The surface that this nanobody covered on its target, a GyrI-like small molecule binding domain-containing protein from an Actinomycetota bacterium, consisted of a β-strand, the loop leading into it, part of a helix and the start of the chain. All structures and outcomes described here were computed, not measured.

Target sequence: MVIPAGNYLEVTHEGPISNLAPSYGEAYGVVFPQSGADLRGGPHLELYDAMLNPNADDYKMGILIPVK

Starting nanobody: QVQLVESGGGSVQAGGSLRLSCAASGTVDLNDGAGWFRQAPGKEREGVAALSASRGIKYYADSVKGRFTVSLDNAKNTVYLQMNSLKPEDTALYYCAASDDFGPLYKDPDGVKYWGQGTQVTVSA

Modelled complex:
Amino acid sequence: MVIPAGNYLEVTHEGPISNLAPSYGEAYGVVFPQSGADLRGGPHLELYDAMLNPNADDYKMGILIPVK
Amino acid sequence: QVQLVESGGGSVQAGGSLRLSCAASGTVDLNDGAGWFRQAPGKEREGVAALSASRGIKYYADSVKGRFTVSLDNAKNTVYLQMNSLKPEDTALYYCAASDDFGPLYKDPDGVKYWGQGTQVTVSA
């Protein structure tokens, strides 16, 4: 699997995809500011498994924040 | 013959939701790269959201992350854009795009292989 080159801060979302907005709030509003990292140019990404049911309570995916 | 057909555009008040659909003809494979661009009046076309199911990766523009979700239904050969918490600045003509590679869908629109005709989304305050 190929991810565009560079550093990323990964924050795991756990739960149905309908709860994704709070996870983004946590990732960009809490975790990233506390990390001390600076944003890098490049794509804001998610890593997911297309085989999993995104509506399941145990669904997981990665939120990838591009950092310097 | 048209290879990508968008639907689901329309008018909605701020805070509302819309779901865009893009049906691909049977000769177009969406697994390696499918997504959405948008163009507002007086602005350049910008990437909004894209995925590569074969690579397990999605892209979102900074302005839509956490609000929009791109997904693929392989059985229907259709890519979707679920747009929640819509804002007036989301008003634009939205284009479906398909590519043989993920890169064109977020950094190089000249590398996009197929474009849809566009569907208008209008968000009023």
């Amino acid at each position: 699997m190929v991810i565009p080159a560079g550093n990323y801060l990964e924050v795991t979302h756990e739960g149905p995809i309908s709860n994704l907005a709070p996870s983004y709030g946590e990732a960009y509003g809490v975790v990233f500011p506390q990390s001390g990292a600076d944003l890098r140019g490049g794509p804001h990404l998610e890593l997911y498994d297309a085989m999993l049911n995104p509506n399941a309570d145990d669904y997981k995916m990665g939120i990838l924040i591009p950092v310097k | 013959q048209v290879q990508l057909v968008e639907s689901g555009g329309g008018s909605v008040q701020a805070g509302g939701s819309l779901r865009l659909s893009c049906a691909a003809s049977g000769t177009v494979d969406l697994n390696d790269g499918a997504g959405w661009f948008r163009q507002a009046p007086g602005k350049e076309r910008e990437g909004v959201a894209a995925l590569s199911a074969s690579r397990g990766i999605k892209y979102y523009a900074d302005s839509v992350k956490g609000r929009f979700t791109v997904s693929l239904d392989n059985a229907k050969n259709t890519v979707y854009l679920q747009m929640n918490s819509l804002k007036p600045e989301d008003t634009a003509l939205y284009y479906c795009a398909a590519s043989d590679d993920f890169g064109p869908l977020y950094k190089d629109p000249d590398g996009v292989k197929y474009w849809g005709q566009g569907t208008q989304v209008t968000v009023s305050a």

Residues are numbered sequentially along each chain, not by an antibody scheme. Initially, the binder's Gly56 and Lys58 in CDR2 and Tyr60 in the framework made backbone hydrogen bonds with the target's Tyr48, Glu46 and His44, respectively, while CDR3 lay against its Pro4, Pro43 and Leu45. Each step was compared with the baseline, the best design up to that point.

The first mutant, K58R/F102Y, enhanced predicted binding. The binder's Arg58 kept the lysine's backbone bond to the target's Glu46 and its packing on Tyr48, and added packing and a salt bridge with Glu46. In CDR3, Phe102 had rested on the target's Leu45, whereas Tyr102 hydrogen-bonded to the backbone of its Val2. Either change could have helped, and both entered the baseline.

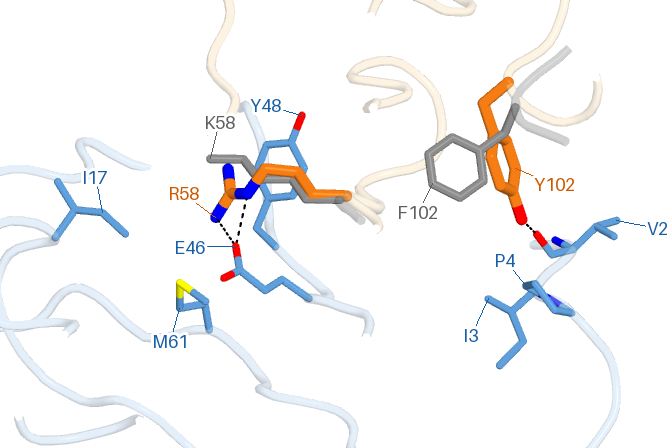
K58R/F102Y near the target's Val2, Glu46 and Tyr48, with old side chains gray, new ones orange and target residues blue. Throughout, dashed lines are the polar contacts of just the one model drawn; some don't hold up in repeat predictions, and the text doesn't count them.

L51G amounted to a large downgrade in predicted binding. The binder's Leu51, in CDR2, had only grazed the target's Tyr48, yet the variant could not be placed reliably. Leucine may have supported the loop from within, which flexible glycine could not do.

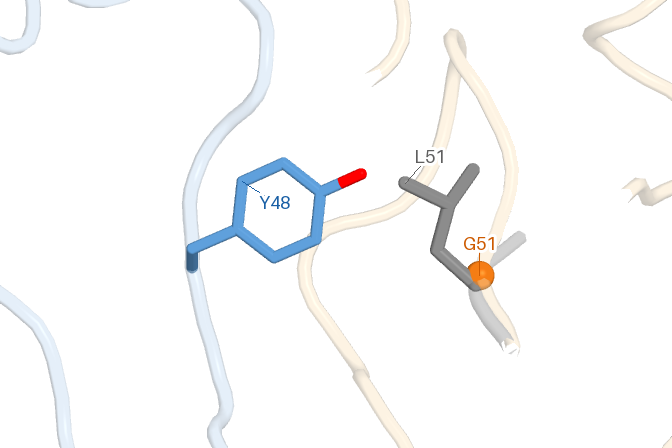
L51G laid onto the earlier pose, with the target's Tyr48.

I57V was flagged as a possible gain in predicted affinity. Ile57 of CDR2 had touched the target's Ile3, Leu45 and Leu47; valine retained only Leu47, while the binder's Tyr102 gained a hydrogen bond to the backbone of the target's Met1. The smaller branched side chain perhaps let the partners settle together more comfortably. Val57 was carried forward.

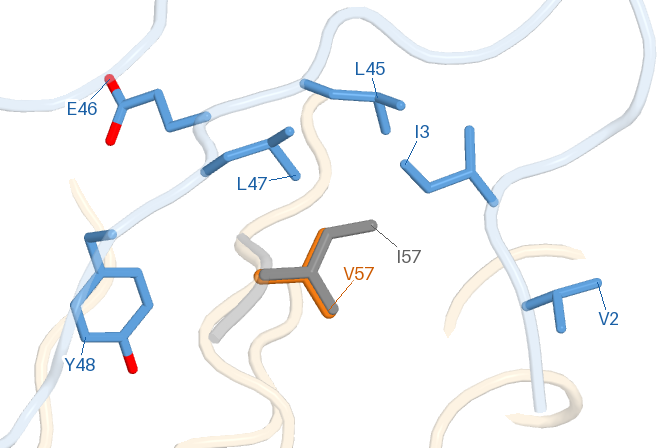
I57V beside the target's Ile3, Leu45 and Leu47.

Modelled binding strength for Y59Q seemed lower than for the baseline. Tyr59 of CDR2 had covered the target's Pro4, Pro43 and Leu45, but glutamine contacted Met1 and Leu45 instead. The binder's Val57 also reached the target's Met1, while Tyr102 lost its bond to that residue. An aromatic ring probably suited the two prolines better than an amide did.

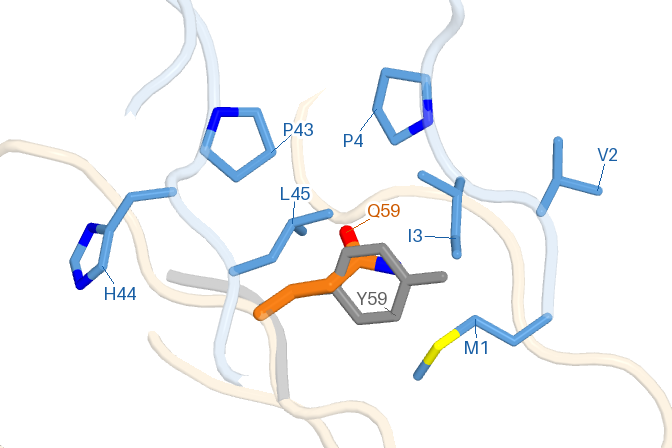
Y59Q with the target's Met1, Pro4, Pro43 and Leu45.

With R58W/P104V, predicted affinity fell sharply, and no dependable complex emerged. Tryptophan could not reproduce the salt bridge from the binder's Arg58 to the target's Glu46. Pro104 in CDR3 had no persistent target contact, but might have shaped its loop, so neither change could be blamed alone.

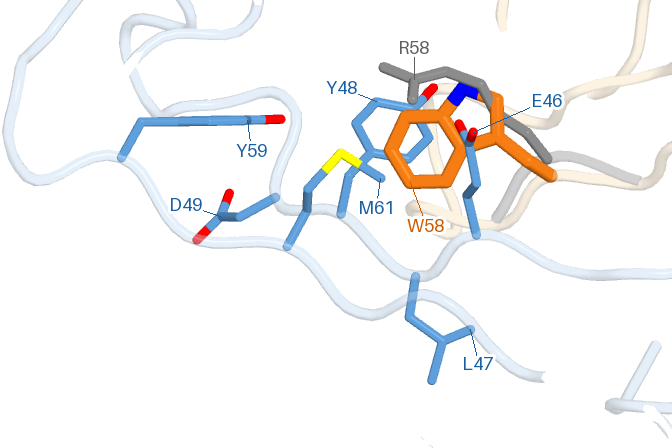
R58W laid onto the earlier pose, near the target's Glu46 and Tyr48.

Y106R rendered the binder far less potent in the prediction, leaving its position uncertain. Tyr106 of CDR3 had lain against the target's Pro4 and Pro43. Proline rings pack well on aromatic faces, and a flexible, charged arginine was presumably a poor substitute.

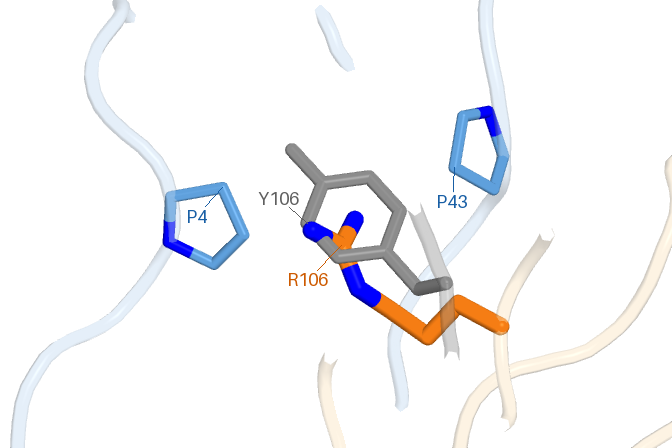
Y106R with the target's Pro4 and Pro43.

The mutant V57I/P104G diminished computed binding. The binder's restored Ile57 touched the target's Leu47, just as valine had, and position 104 still made no lasting contact. The contacts did not explain the loss, although its direction agreed with the earlier preference for valine.

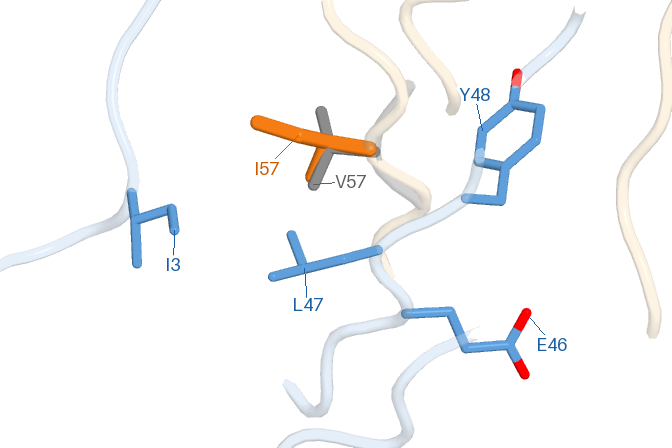
V57I near the target's Ile3 and Leu47.

L51P/R55A represented a severe downgrade in predicted binding, with no trustworthy pose. In CDR2, Leu51 had merely brushed the target's Tyr48, and Arg55 had no stable contact. Proline, like glycine before it, may have disturbed the loop's foundation, but the effect of the alanine was not separated.

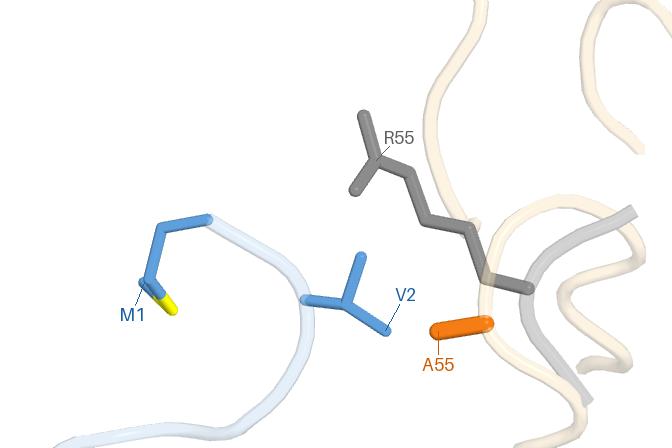
R55A with the target's Met1 and Val2.

V57K/G103F raised a flag for a large loss of predicted affinity, and the binding arrangement was unresolved. Lysine put a charge where the binder's Val57 had met the target's hydrophobic Leu47. Phenylalanine added bulk at Gly103, a CDR3 position without steady target contact. Either could have been disruptive.

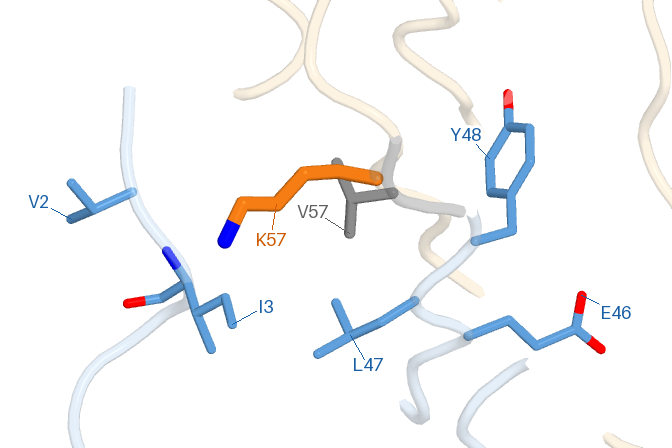
V57K laid onto the earlier pose, near the target's Ile3 and Leu47.

Computed binding strength for R55N/R58M appeared far below the baseline, and no convincing pose was found. The binder's Arg55 had held no regular contact, whereas Arg58 had paired with the target's Glu46. Methionine offered length without charge, so losing the salt bridge was a plausible, though unisolated, cause.

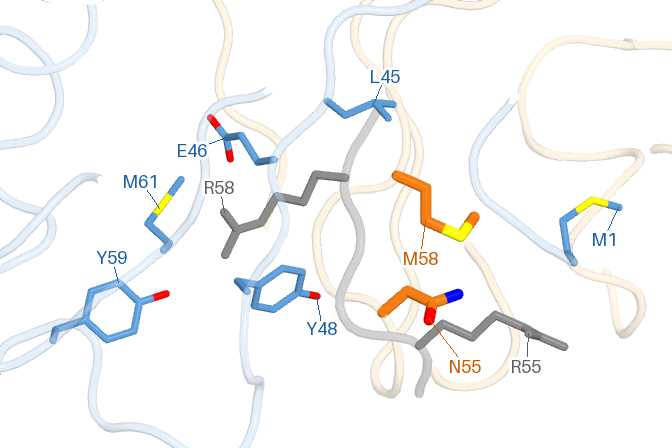
R55N/R58M laid onto the earlier pose, with the target's Met1, Glu46 and Tyr48.

With Y59N, predicted affinity dropped steeply. Where the binder's tyrosine had packed on the target's Pro4, Pro43 and Leu45, asparagine only skimmed Pro43, His44 and Leu45. The bond from the binder's Tyr102 to the target's Met1 also vanished. Shorter than glutamine, asparagine apparently filled even less of the space left by the ring.

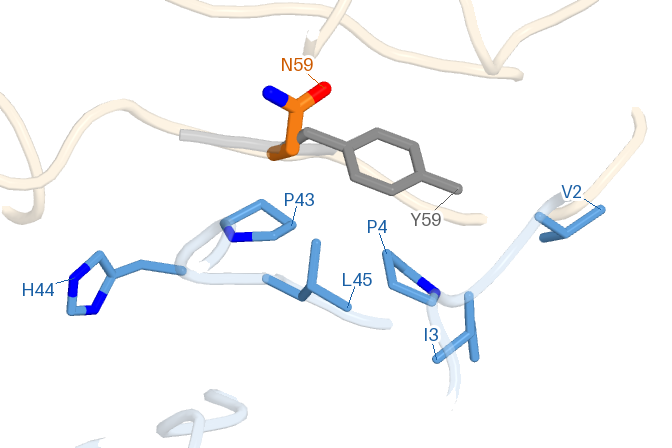
Y59N among the target's Pro4, Pro43, His44 and Leu45.

S52G/Y106K made the binder much less potent in the model, with no reliable placement. Ser52 of CDR2 had scarcely reached the target's Tyr48, while the binder's Tyr106 had packed on both Pro4 and Pro43. The result echoed that for arginine at 106, although glycine might also have loosened CDR2.

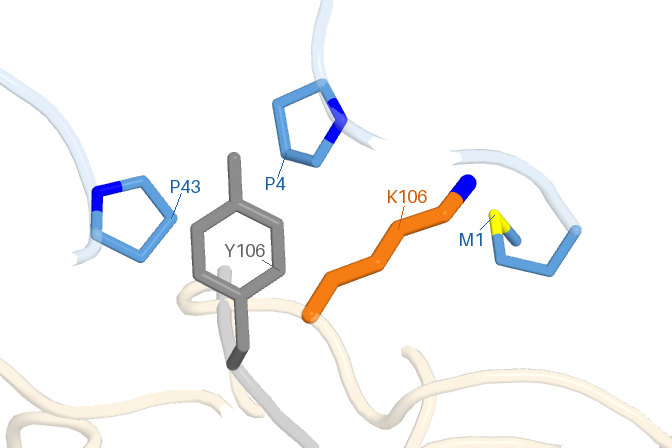
Y106K laid onto the earlier pose, with the target's Pro4 and Pro43.

The mutant R55E/Y106F improved predicted binding. The binder's Glu55 packed on the target's Val2, where arginine had made no steady contact. Phe106 stayed on the target's Pro43, although both it and the binder's Tyr59 lost contact with Pro4. The hydroxyl at 106 thus seemed dispensable when the ring remained. The credit could not be divided, and both changes joined the baseline.

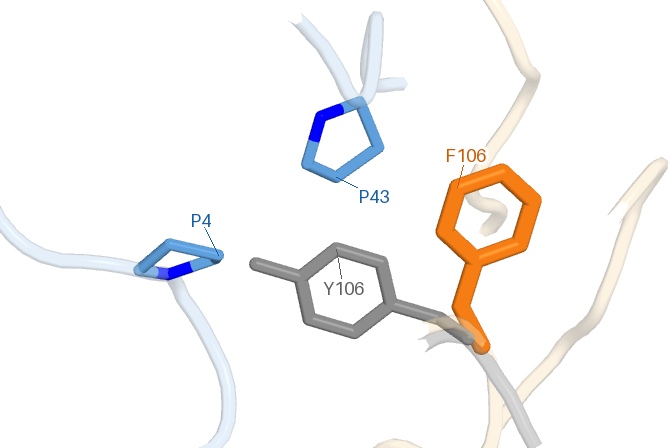
Y106F with the target's Pro4 and Pro43.

R58Y/F106S was a major downgrade in computed binding and gave no credible pose. It removed both the binder's charge facing the target's Glu46 and its ring on Pro43. Losing either might have been enough.

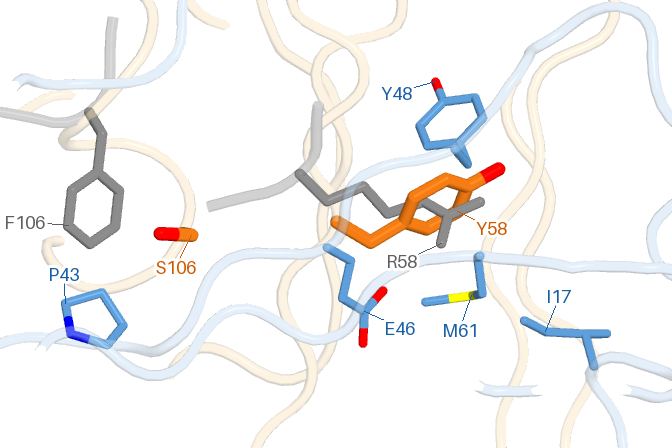
R58Y/F106S near the target's Pro43, Glu46 and Tyr48.

G56P/V57L was flagged for a steep loss of predicted affinity. The binder's Pro56 kept glycine's backbone bond to the target's Tyr48 and added packing on Met1 and Tyr48. Leu57 retained the target's Leu47 but lost the Val2 contact that valine had by then acquired. The binder's Tyr59 regained Pro4 but gave up a hydrogen bond to the Val2 backbone. The added packing evidently did not compensate, perhaps because CDR2 was strained.

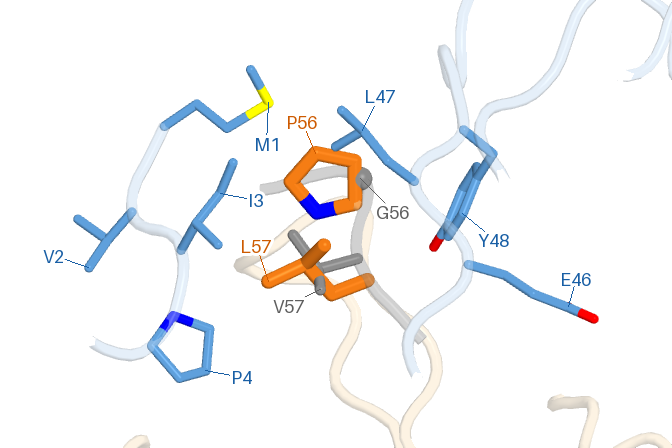
G56P/V57L with the target's Met1, Val2, Leu47 and Tyr48.

Predicted binding strength for E55F/G56W seemed much lower than for the baseline, and its pose was indeterminate. The binder's Glu55 had rested on the target's Val2, and Gly56 had bonded to the backbone of Tyr48. Two large rings may have crowded this close approach to the strand.

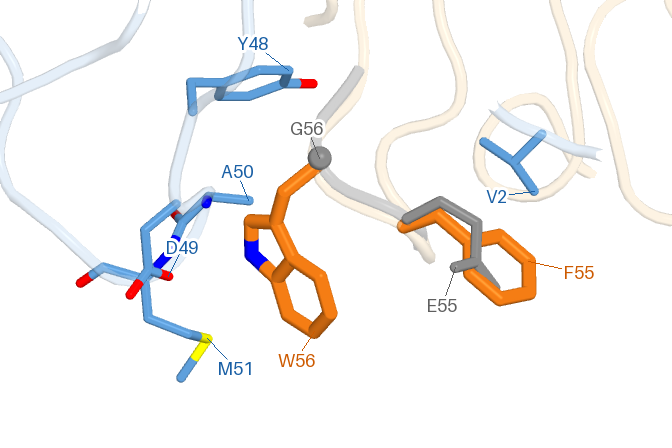
E55F/G56W laid onto the earlier pose, near the target's Val2 and Tyr48.

With S52N/S54D, predicted affinity rose. In CDR2, Asn52 lightly touched the target's Val2 as well as the Tyr48 that serine had brushed, and Asp54, like Ser54, made no sustained contact. The binder's Asp62 lost its packing on the target's His44. These contacts did not account for the gain, though asparagine and aspartate often stabilize turns. Both changes were kept.

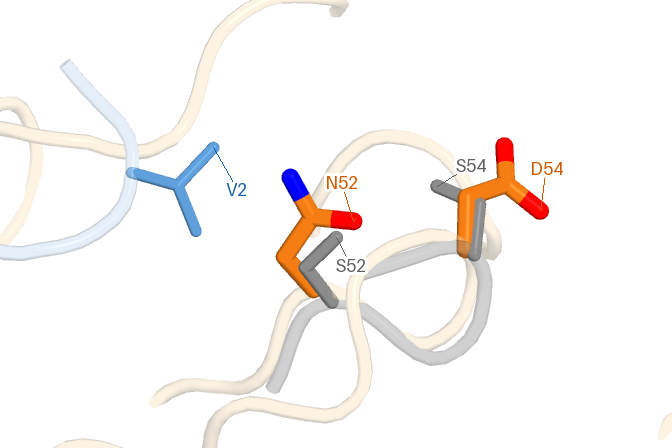
S52N/S54D with the target's Val2.

This design was the best overall. It combined S52N/S54D/R55E/I57V/K58R/F102Y/Y106F, had a confidently modelled interface, and was predicted to bind far better than the starting nanobody.

Final nanobody: QVQLVESGGGSVQAGGSLRLSCAASGTVDLNDGAGWFRQAPGKEREGVAALNADEGVRYYADSVKGRFTVSLDNAKNTVYLQMNSLKPEDTALYYCAASDDYGPLFKDPDGVKYWGQGTQVTVSA

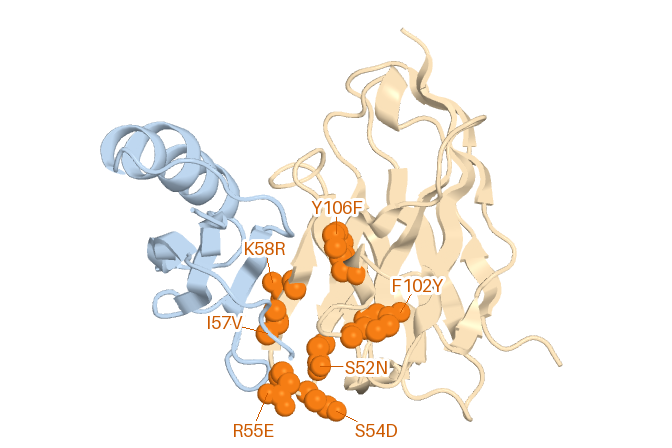
The final complex, with the target pale blue, the binder pale orange and side chains that differ from the start as orange spheres.

Taken together, the predictions favored a binder whose positions 56, 58 and 60 paired through their backbones with the target's Tyr48, Glu46 and His44. Along this stretch they favored glycine at 56, a compact hydrophobic valine at 57 against the target's Val2 and Leu47, and arginine at 58 for a salt bridge with Glu46. Aromatic rings were preferred at the binder's 59 and 106, both on the target's Pro43, with Tyr59 also covering Leu45 and bonding to the Val2 backbone. At the margins, the binder's Glu55 met the target's Val2, Asp62 hydrogen-bonded to His44, Lys65 lay on Tyr28 and His44, and Lys107 touched Gly42.

The predictions argued most directly against amides at the binder's 59, arginine at 106 and glycine in place of Leu51, a residue that mattered despite its slight contact. On the weaker evidence of paired changes, they also disfavored uncharged residues at 58, lysine or serine at 106, proline or bulk at 56, and lysine or leucine at 57.